Reading a Binder's Interface, One Change at a Time

A single proline in a loop of the target touches three different side chains of the binder: a phenylalanine, an alanine and a leucine, all on one helix. Such a rigid, nonpolar residue offers shape rather than charge, so it is a good place to start asking what a binder needs here. The target is Host attachment protein from Amphiplicatus, possibly one domain of it, and the binder is a 63-residue minibinder made of helices.

Target sequence: MPTKHKFAFATFDGAAAQAFLVERADRRLTPLAGFPMAGEKKPEFSDQPGRAFSSADQRRSAAEPRSDHEKLIEREFVQKVAARLEELRSQKAFEKLIVAAGPRALGYWRDVAPAALSGVVAKELASDYATMDQNALMPHVEKALEG

Starting binder sequence: SNRWFYFLLQAAYLVVRYTGDPEQYRQIRRQLFAYARQRGGREGRRLLRAARRQVRELERAAQ

Backbone model:
Amino acid sequence: MPTKHKFAFATFDGAAAQAFLVERADRRLTPLAGFPMAGEKKPEFSDQPGRAFSSADQRRSAAEPRSDHEKLIEREFVQKVAARLEELRSQKAFEKLIVAAGPRALGYWRDVAPAALSGVVAKELASDYATMDQNALMPHVEKALEG
Amino acid sequence: SNRWFYFLLQAAYLVVRYTGDPEQYRQIRRQLFAYARQRGGREGRRLLRAARRQVRELERAAQ
């Protein structure tokens, strides 16, 4: 009998998301409809000498906690990711899901993911691969499927 | 490093080729150019040229 287990692999942080249908036999990742997603993100350039001598710019960029507004934007972004994956699940685009995201994004995911979607998550990886290209991502996907 | 910029370049290509969502594409395009301008200097100019080349090719292909 043919094996019909359709696996998807989703990786995201607060501003970037990729999700793929995993084609194991061909060693190929095919983007799921609606992905990639990009939220809004302020670039940070700690290597930019000669900027105006603002007391905030170079001494606090790495140490500043995220504002409540930034946390809300990140949470809303992860909510959009989860909503899109649930739409795809309901349309039978995949049957099982592997999620890879850093601890903060996983926290948002667990708060916002619908129960039906959470029910098909076969594995969660505490790894942020959100901006990784497919060639670099494929070995991680393959390893996740082996376990 | 410029990982965010290169993610946005790839995302623009994939959105145009596979999803076709014009609002998502325009938002990504906006961020590409904003990143290059904020980067500044020689590196910013190099990234700006790369963004312009990619966007020109994608929009021509979508015609």

The proline is the target's P36. Around it lie small residues (A15, A16, A38, G39), a charged stretch (E40, K41, K42), then P43 and F45. The binder's helix 1 brings W4, F7, A11 and L14 to the first part of this surface, while helix 2 brings Q27, R30, Q31, Y35, Q38 and R39 to the rest.

Everything below is computed, not measured: a structure prediction model supplies the poses, and its scoring of the interface is the basis for every effect described. Each candidate is compared with the working design, which is replaced only when a candidate is predicted to do better.

Candidate 1. The changes are Y35->V/Q38->L, both on the binder's helix 2. In the working design, Y35 and Q38 each rest against the target's P43 and F45. The effect of Y35->V/Q38->L on target engagement is a large predicted reduction, so the working design stays. Neither new side chain keeps a steady contact with the target, and the neighboring R39 loses F45 as well. W4 and Y18 pick up new contacts, on A16 and T131 and on P31, but these do not compensate. Valine is probably too small to replace the tyrosine ring.

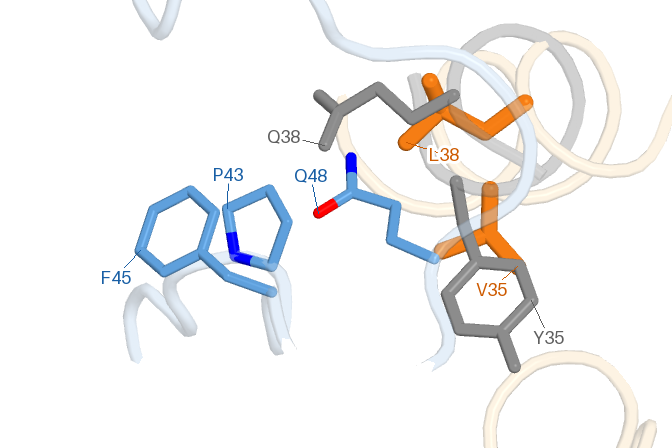
Close-up of Y35->V/Q38->L near the target's P43, F45 and Q48, with old side chains in gray, new ones in orange and target residues in blue. Throughout, dashed lines are the polar contacts of just the one model drawn; the text goes by what most predictions agree on, which may be fewer bonds.

Candidate 2. The changes are Q24->I/Y35->I, again on helix 2. Q24 makes only slight contact with the target's P36, M37 and A38, while Y35 lies against P43 and F45. The Q24->I/Y35->I variant shows much poorer predicted binding, and the working design is kept. The model does not settle on a pose, so there are no new contacts to read. Isoleucine lacks both the polar group of glutamine and the ring of tyrosine, which may matter, but the two changes cannot be separated.

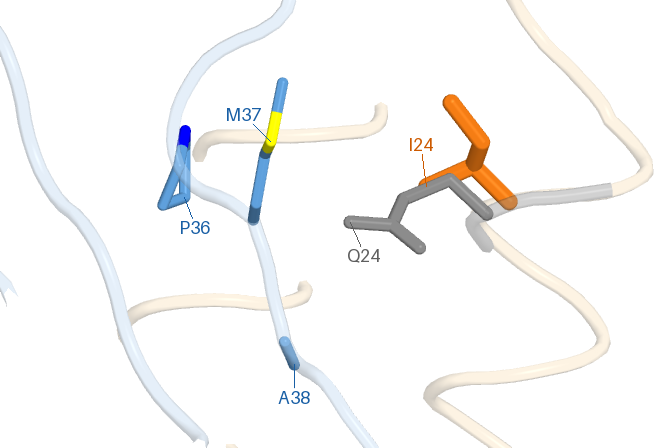
Close-up of Q24->I, laid onto the earlier design's pose, near the target's P36, M37 and A38.

Candidate 3. The changes are Q10->A/A11->F/R39->M. On helix 1, Q10 has no steady contact and A11 sits against the target's P36. On helix 2, R39 packs against F45 and forms a salt bridge with D47. Versus the working design, Q10->A/A11->F/R39->M is predicted to bind far worse, and it is set aside. No reliable pose emerges. One plausible cause is size: phenylalanine is much bulkier than the alanine that fits beside P36.

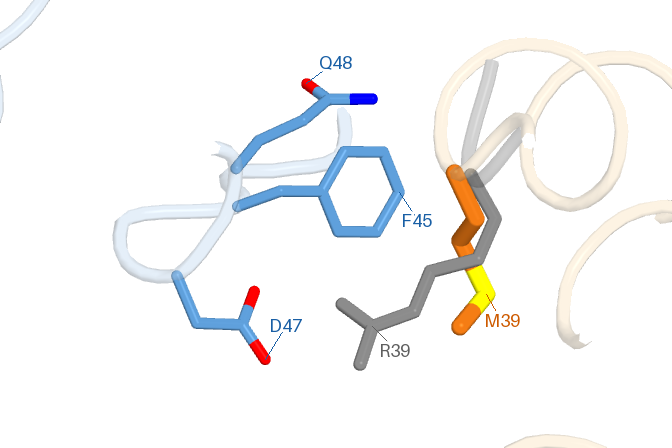
Close-up of R39->M, laid onto the earlier design's pose, near the target's F45, D47 and Q48.

Candidate 4. The changes are W4->S/F7->Y on helix 1. W4 packs on the target's A15 and K41, and F7 on A16, Q18, P36 and T131. As for the status of W4->S/F7->Y, predicted affinity is greatly diminished, and the working design stands. The new pose is too uncertain to interpret. Serine is far smaller than tryptophan and could not cover the same surface, though the added hydroxyl at position 7 may share the blame.

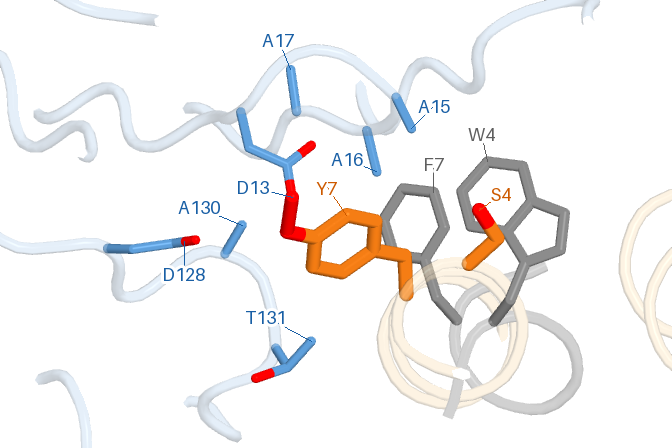
Close-up of W4->S/F7->Y near the target's D13, A15, A16, A17, D128, A130 and T131.

Candidate 5. The changes are Q10->I/V15->L/I28->T. Q10 has no steady contact, V15 on the same helix just grazes the target's P36, and I28 on helix 2 packs on A38. Here the consequences of Q10->I/V15->L/I28->T are reported, and predicted binding worsens greatly. The working design is unchanged. With no dependable pose, the contacts cannot explain the result, and none of the three changes can be singled out.

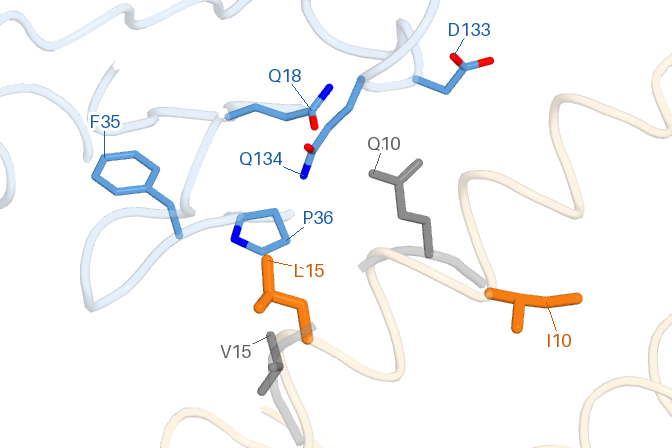
Close-up of Q10->I/V15->L, laid onto the earlier design's pose, near the target's Q18, F35, P36, D133 and Q134.

Candidate 6. The changes are V15->A/Q27->R/R30->H. V15 has its slight contact with the target's P36. On helix 2, Q27 hydrogen-bonds to the backbone of A38, and R30 forms a salt bridge with E40. The effect of V15->A/Q27->R/R30->H on target engagement is a large predicted loss, so nothing is carried forward. A15 and H30 make no steady contact, and R27 ends up near the target's K80. Two positive charges repel, a likely part of the problem. New contacts from W4 to A16 and F7 to A38 do not offset it.

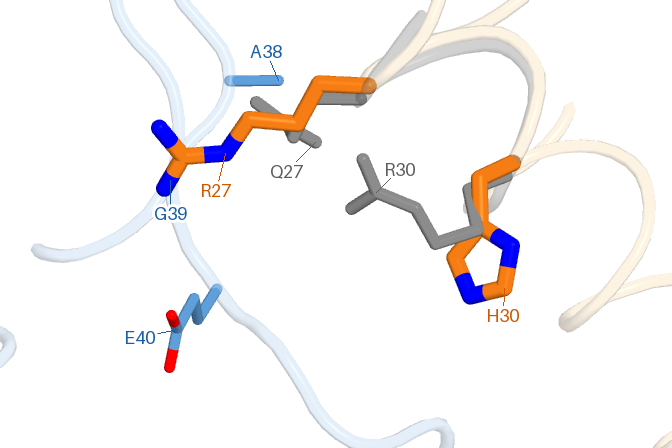
Close-up of Q27->R/R30->H near the target's A38, G39 and E40.

Candidate 7. The changes are W4->Y/Q24->Y/R39->Y. W4 packs on the target's A15 and K41, Q24 grazes P36, M37 and A38, and R39 contacts F45 and pairs with D47. The W4->Y/Q24->Y/R39->Y variant shows essentially unchanged predicted binding, and the working design is retained. Y4 hydrogen-bonds to the backbone of A15 and G39 and packs on A15, A16 and K41. Y24 bonds to the backbone of G34 and P36 and packs on G34, while Y39 packs on P43, D47 and Q48. F7 and Q10 gain contacts too. Against this, Q27 loses its bond to A38, R30 its salt bridge to E40, and Y35 its contact with F45. Gains and losses may roughly cancel.

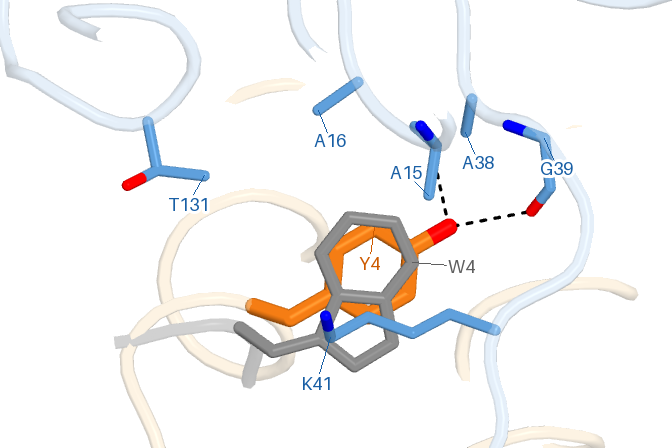
Close-up of W4->Y near the target's A15, A16, A38, G39, K41 and T131.

Candidate 8. The changes are W4->F/F7->E/V15->P, all on helix 1. W4 covers the target's A15 and K41, F7 packs on A16, Q18, P36 and T131, and V15 brushes P36. Versus the working design, W4->F/F7->E/V15->P is predicted to bind far worse and is not carried forward. The model offers no trustworthy pose. Glutamate puts a negative charge where a nonpolar ring had packed, a plausible cause, though the other two changes may contribute.

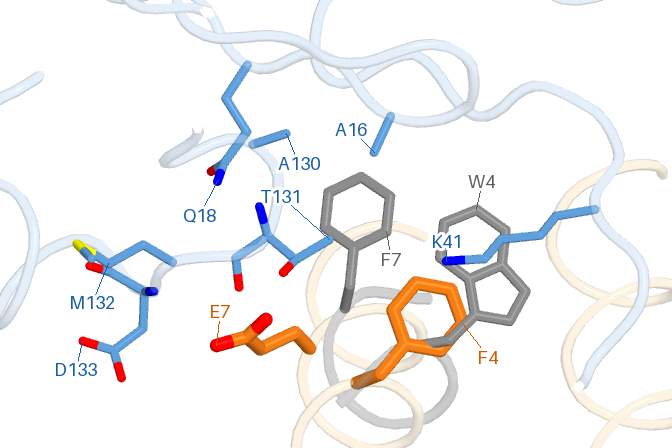
Close-up of W4->F/F7->E, laid onto the earlier design's pose, near the target's A16, Q18, K41, A130, T131, M132 and D133.

Candidate 9. The changes are R3->P/Y18->S/T19->V on helix 1. R3 hydrogen-bonds to the target's T131, Y18 has no steady contact, and T19 only skims G34 and F35. As for the status of R3->P/Y18->S/T19->V, predicted affinity drops sharply, and the working design remains. No pose can be relied on. Proline has no polar side chain to replace arginine's hydrogen bond, which may be part of the story.

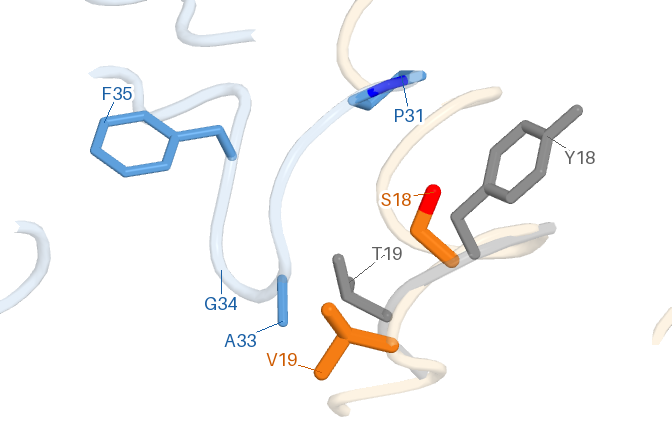
Close-up of Y18->S/T19->V, laid onto the earlier design's pose, near the target's P31, A33, G34 and F35.

Candidate 10. The changes are F7->Y/Y35->F/Q38->H. F7 on helix 1 packs on the target's A16, Q18, P36 and T131. Y35 and Q38 on helix 2 both lie against P43 and F45. The consequence of F7->Y/Y35->F/Q38->H is that predicted binding worsens greatly, and the working design is kept. The pose is unresolved. These are modest swaps in size, so the contacts give no clear explanation, and no one change can be blamed.

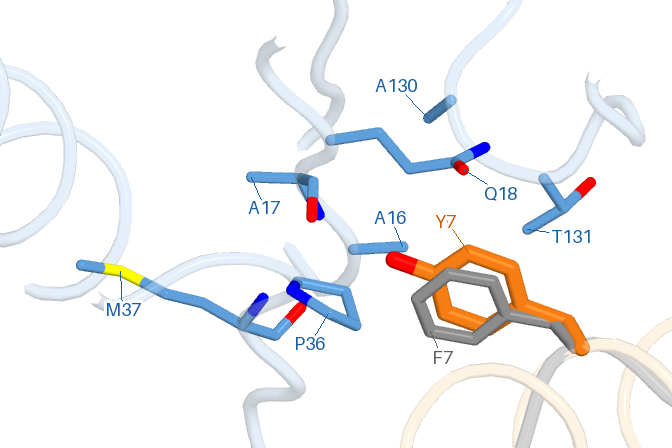
Close-up of F7->Y, laid onto the earlier design's pose, near the target's A16, A17, Q18, P36, M37, A130 and T131.

Candidate 11. The changes are R3->Y/R39->I. R3 hydrogen-bonds to the target's T131, and R39 packs on F45 and pairs with D47. The effect of R3->Y/R39->I on target engagement is a predicted reduction, plain rather than drastic, and the working design stays. Y3 barely reaches T131, I39 has no steady contact, and the whole pose shifts. W4 gains A16, while L14 and Y18 gain P31, but Y35 loses both P43 and F45. That loss of aromatic packing is a likely contributor.

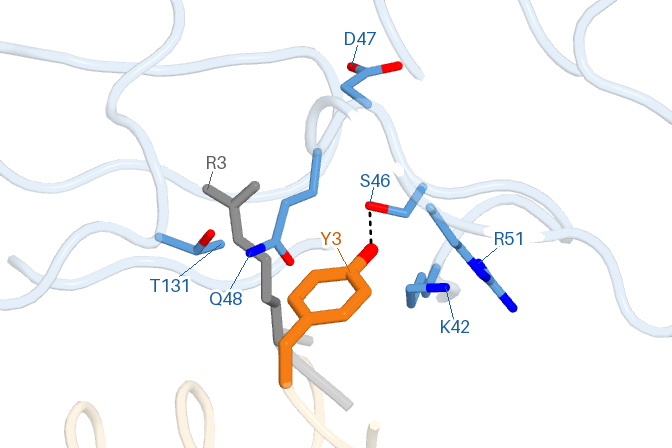
Close-up of R3->Y near the target's K42, S46, D47, Q48, R51 and T131.

Candidate 12. The changes are Q10->Y/Q54->T/V55->A. Q10 is on helix 1, Q54 and V55 on helix 3, and none of them has a steady contact with the target. The Q10->Y/Q54->T/V55->A variant shows better predicted binding and becomes the working design, with all three changes carried forward. Y10 packs on Q18, D133 and Q134, and hydrogen-bonds to Q18 and to the backbone of Q134. W4 gains A16 and A38, and L14 gains P31. Tyrosine brings both a ring and a polar group, which probably suits this mixed surface. T54 and A55 still touch nothing, though their share is not isolated.

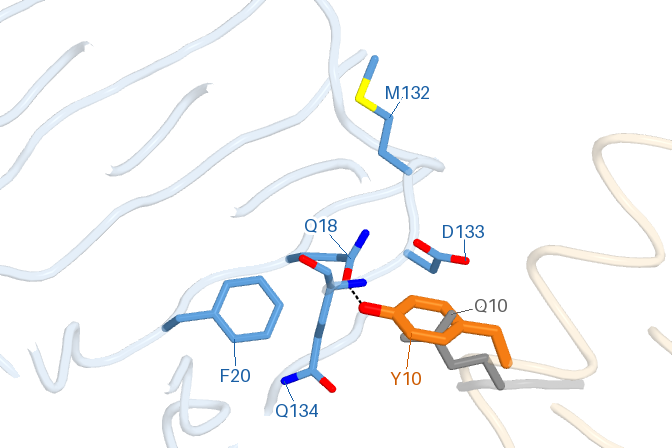
Close-up of Q10->Y near the target's Q18, F20, M132, D133 and Q134.

Candidate 13. The changes are L8->M/Y18->V/Q38->W. In the new working design, L8 grazes the target's A38, Y18 packs on T30 and P31, and Q38 packs on P43. Versus that design, L8->M/Y18->V/Q38->W is predicted to bind far worse, and it is dropped. The model finds no convincing pose. Valine is too small to stand in for the tyrosine ring at position 18, one possible reason among three changes.

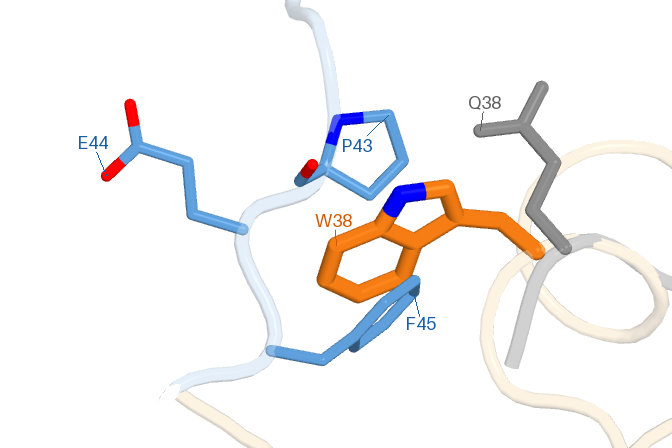
Close-up of Q38->W, laid onto the earlier design's pose, near the target's P43, E44 and F45.

Candidate 14. The changes are W4->Y/Q38->R. W4 packs on the target's A15, A16, A38 and K41, and Q38 on P43. As for the status of W4->Y/Q38->R, predicted affinity improves, and both changes enter the working design. Y4 hydrogen-bonds to the backbone of A15 and G39 while packing on A15 and K41. R38 bonds to the backbone of K41 and still packs on P43. The backbone of S1 now bonds to E44, Q24 bonds to the backbone of F35, and R39 packs on P43, though Y35 loses F45. Both new side chains combine packing with polar contacts, which likely helps.

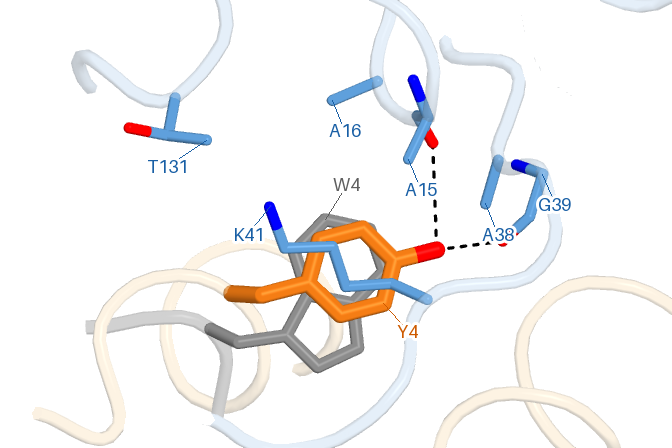
Close-up of W4->Y near the target's A15, A16, A38, G39, K41 and T131.

Candidate 15. The changes are Y10->W/Q24->W/R38->D. Y10 packs on the target's Q18, D133 and Q134, with hydrogen bonds to Q18 and the backbone of Q134. Q24 packs on G34 and bonds to the backbone of G34, F35 and P36. R38 bonds to the backbone of K41 and packs on P43. The consequence of Y10->W/Q24->W/R38->D is that predicted binding worsens greatly, and the working design holds its place. No clear pose results. Aspartate is much shorter than arginine and oppositely charged, so it probably cannot fill the same role.

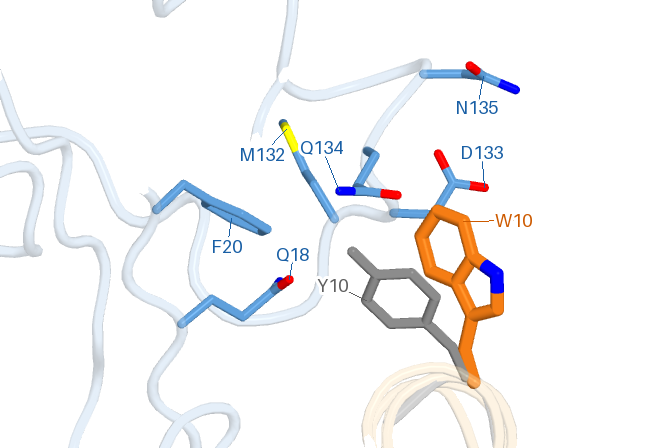
Close-up of Y10->W, laid onto the earlier design's pose, near the target's Q18, F20, M132, D133, Q134 and N135.

Candidate 16. The changes are R3->S/Y4->W on helix 1. R3 now makes only slight contact with the target's T131. Y4 packs on A15 and K41 and hydrogen-bonds to the backbone of A15 and G39. The effect of R3->S/Y4->W on target engagement is a large predicted reduction, so neither change is kept. W4 packs on A15, A16, A38 and K41, but the two backbone bonds are gone. S3 touches nothing steadily, S1 loses E44, and R39 loses P43, while Q31 gains a bond to the backbone of A38. Broader packing apparently does not make up for the lost polar contacts.

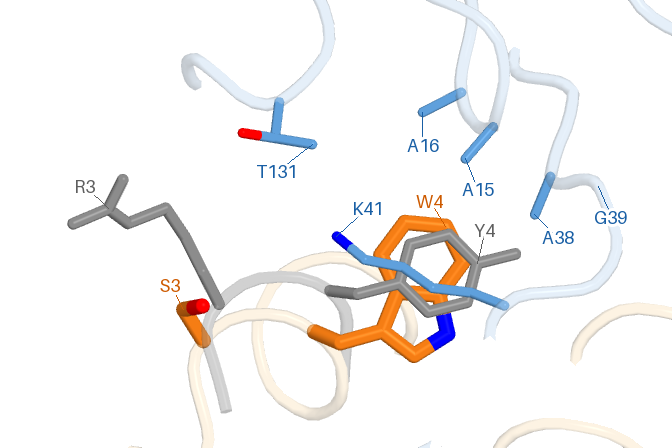
Close-up of R3->S/Y4->W near the target's A15, A16, A38, G39, K41 and T131.

Candidate 17. The changes are Q24->K/Y35->P on helix 2. Q24 packs on the target's G34 and hydrogen-bonds to the backbone of G34, F35 and P36, and Y35 packs on P43. The Q24->K/Y35->P variant shows much poorer predicted binding, and the working design is unaltered. There is no pose firm enough to analyze. Proline tends to disrupt helices, so the change at position 35 may damage more than one contact, but lysine's part is unknown.

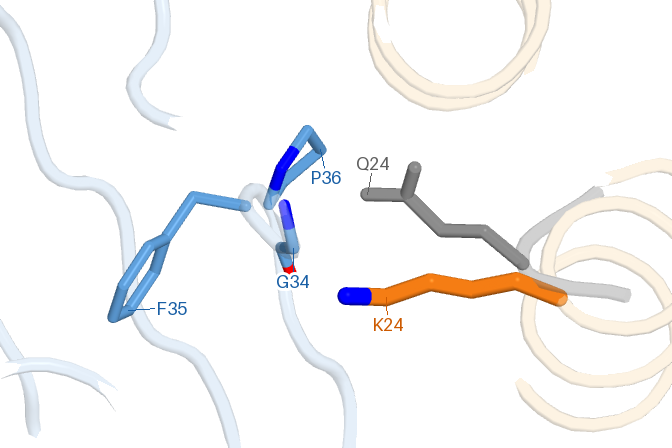
Close-up of Q24->K, laid onto the earlier design's pose, near the target's G34, F35 and P36.

Candidate 18. The changes are Y10->V/Q27->L. Y10 packs on the target's Q18, D133 and Q134 and hydrogen-bonds to Q18 and the backbone of Q134, while Q27 bonds to the backbone of A38. Versus the working design, Y10->V/Q27->L is predicted to bind far worse and is rejected. Neither new residue makes a steady contact, and S1 loses E44. Y4 gains A16 and F7 gains P36, without rescuing the result. Valine and leucine have no polar side-chain group, so they cannot replace the lost hydrogen bonds.

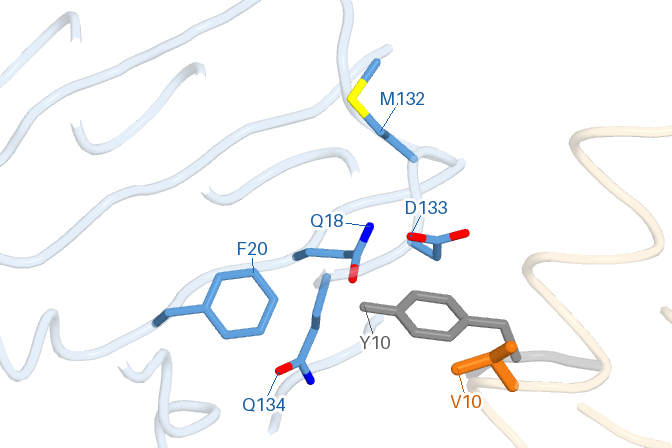
Close-up of Y10->V near the target's Q18, F20, M132, D133 and Q134.

Candidate 19. The changes are L32->A/E57->R/A61->L. L32 is on helix 2, E57 and A61 on helix 3, and none has a steady contact with the target. As for the status of L32->A/E57->R/A61->L, predicted affinity improves, and all three changes join the working design. The new residues touch nothing steadily either. Elsewhere, F7 gains A38, Q31 bonds to the backbone of G39, and R38 gains K42. Y10 loses its packing on Q134, and Q24 loses its packing on G34 and its bond to F35. The contacts do not clearly explain the gain; an indirect effect through the binder's own fold is possible.

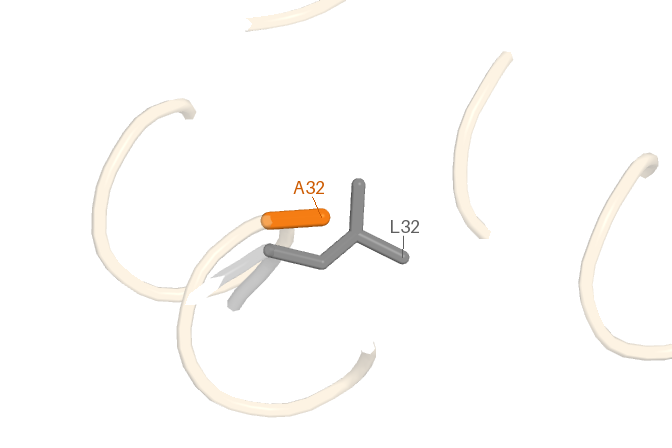
Close-up of L32->A, with no target residue close enough to be drawn.

The last working design is therefore the best of the series. It carries W4->Y, Q10->Y, L32->A, Q38->R, Q54->T, V55->A, E57->R and A61->L, and is predicted to bind far better than the starting design.

Final binder sequence: SNRYFYFLLYAAYLVVRYTGDPEQYRQIRRQAFAYARRRGGREGRRLLRAARRTARRLERLAQ

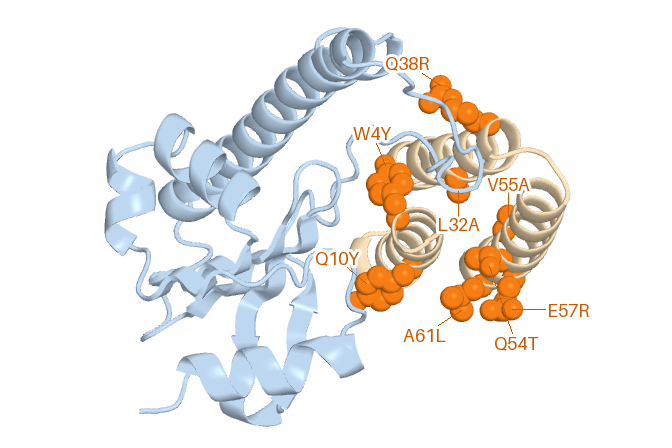
The whole final complex, with the target in pale blue, the binder in pale orange and the side chains that differ from the start as orange spheres.

What this target wants from a binder

The predictions favor side chains that pack and hydrogen-bond at once. On helix 1, tyrosine at position 10 is the clearest case: it meets the target's Q18, D133 and Q134, and alanine, isoleucine, valine and tryptophan all appear in candidates that fare far worse. Tyrosine at position 4 is also favored, beside A15, G39 and K41, although it only matched the working design in one combination.

Around P36 and A16, the predictions favor a nonpolar surface of the right size. Phenylalanine at position 7 is best left alone, since tyrosine and glutamate both accompany large losses. Alanine at 11 and valine at 15 also look worth keeping. Y18, near P31, has no successful replacement among those tried.

On helix 2, position 38 favors arginine, which reaches K42 and P43; leucine, histidine, tryptophan and aspartate all coincide with large losses. Position 35 favors tyrosine against P43, with valine, isoleucine, phenylalanine and proline all doing badly. Glutamine suits position 24, near the backbone of P36. Tyrosine is tolerated there, but isoleucine, tryptophan and lysine are not favored. Position 39 is less settled: tyrosine held level, while isoleucine and methionine came with losses.

The things to avoid are extra positive charge at position 27, close to K80, nonpolar replacements where a side chain hydrogen-bonds to the target's backbone, and proline within the helices. Every candidate combined several changes, so these lessons are leads rather than proofs. Testing the changes singly would sharpen them, and only experiment can show whether any of these designs binds.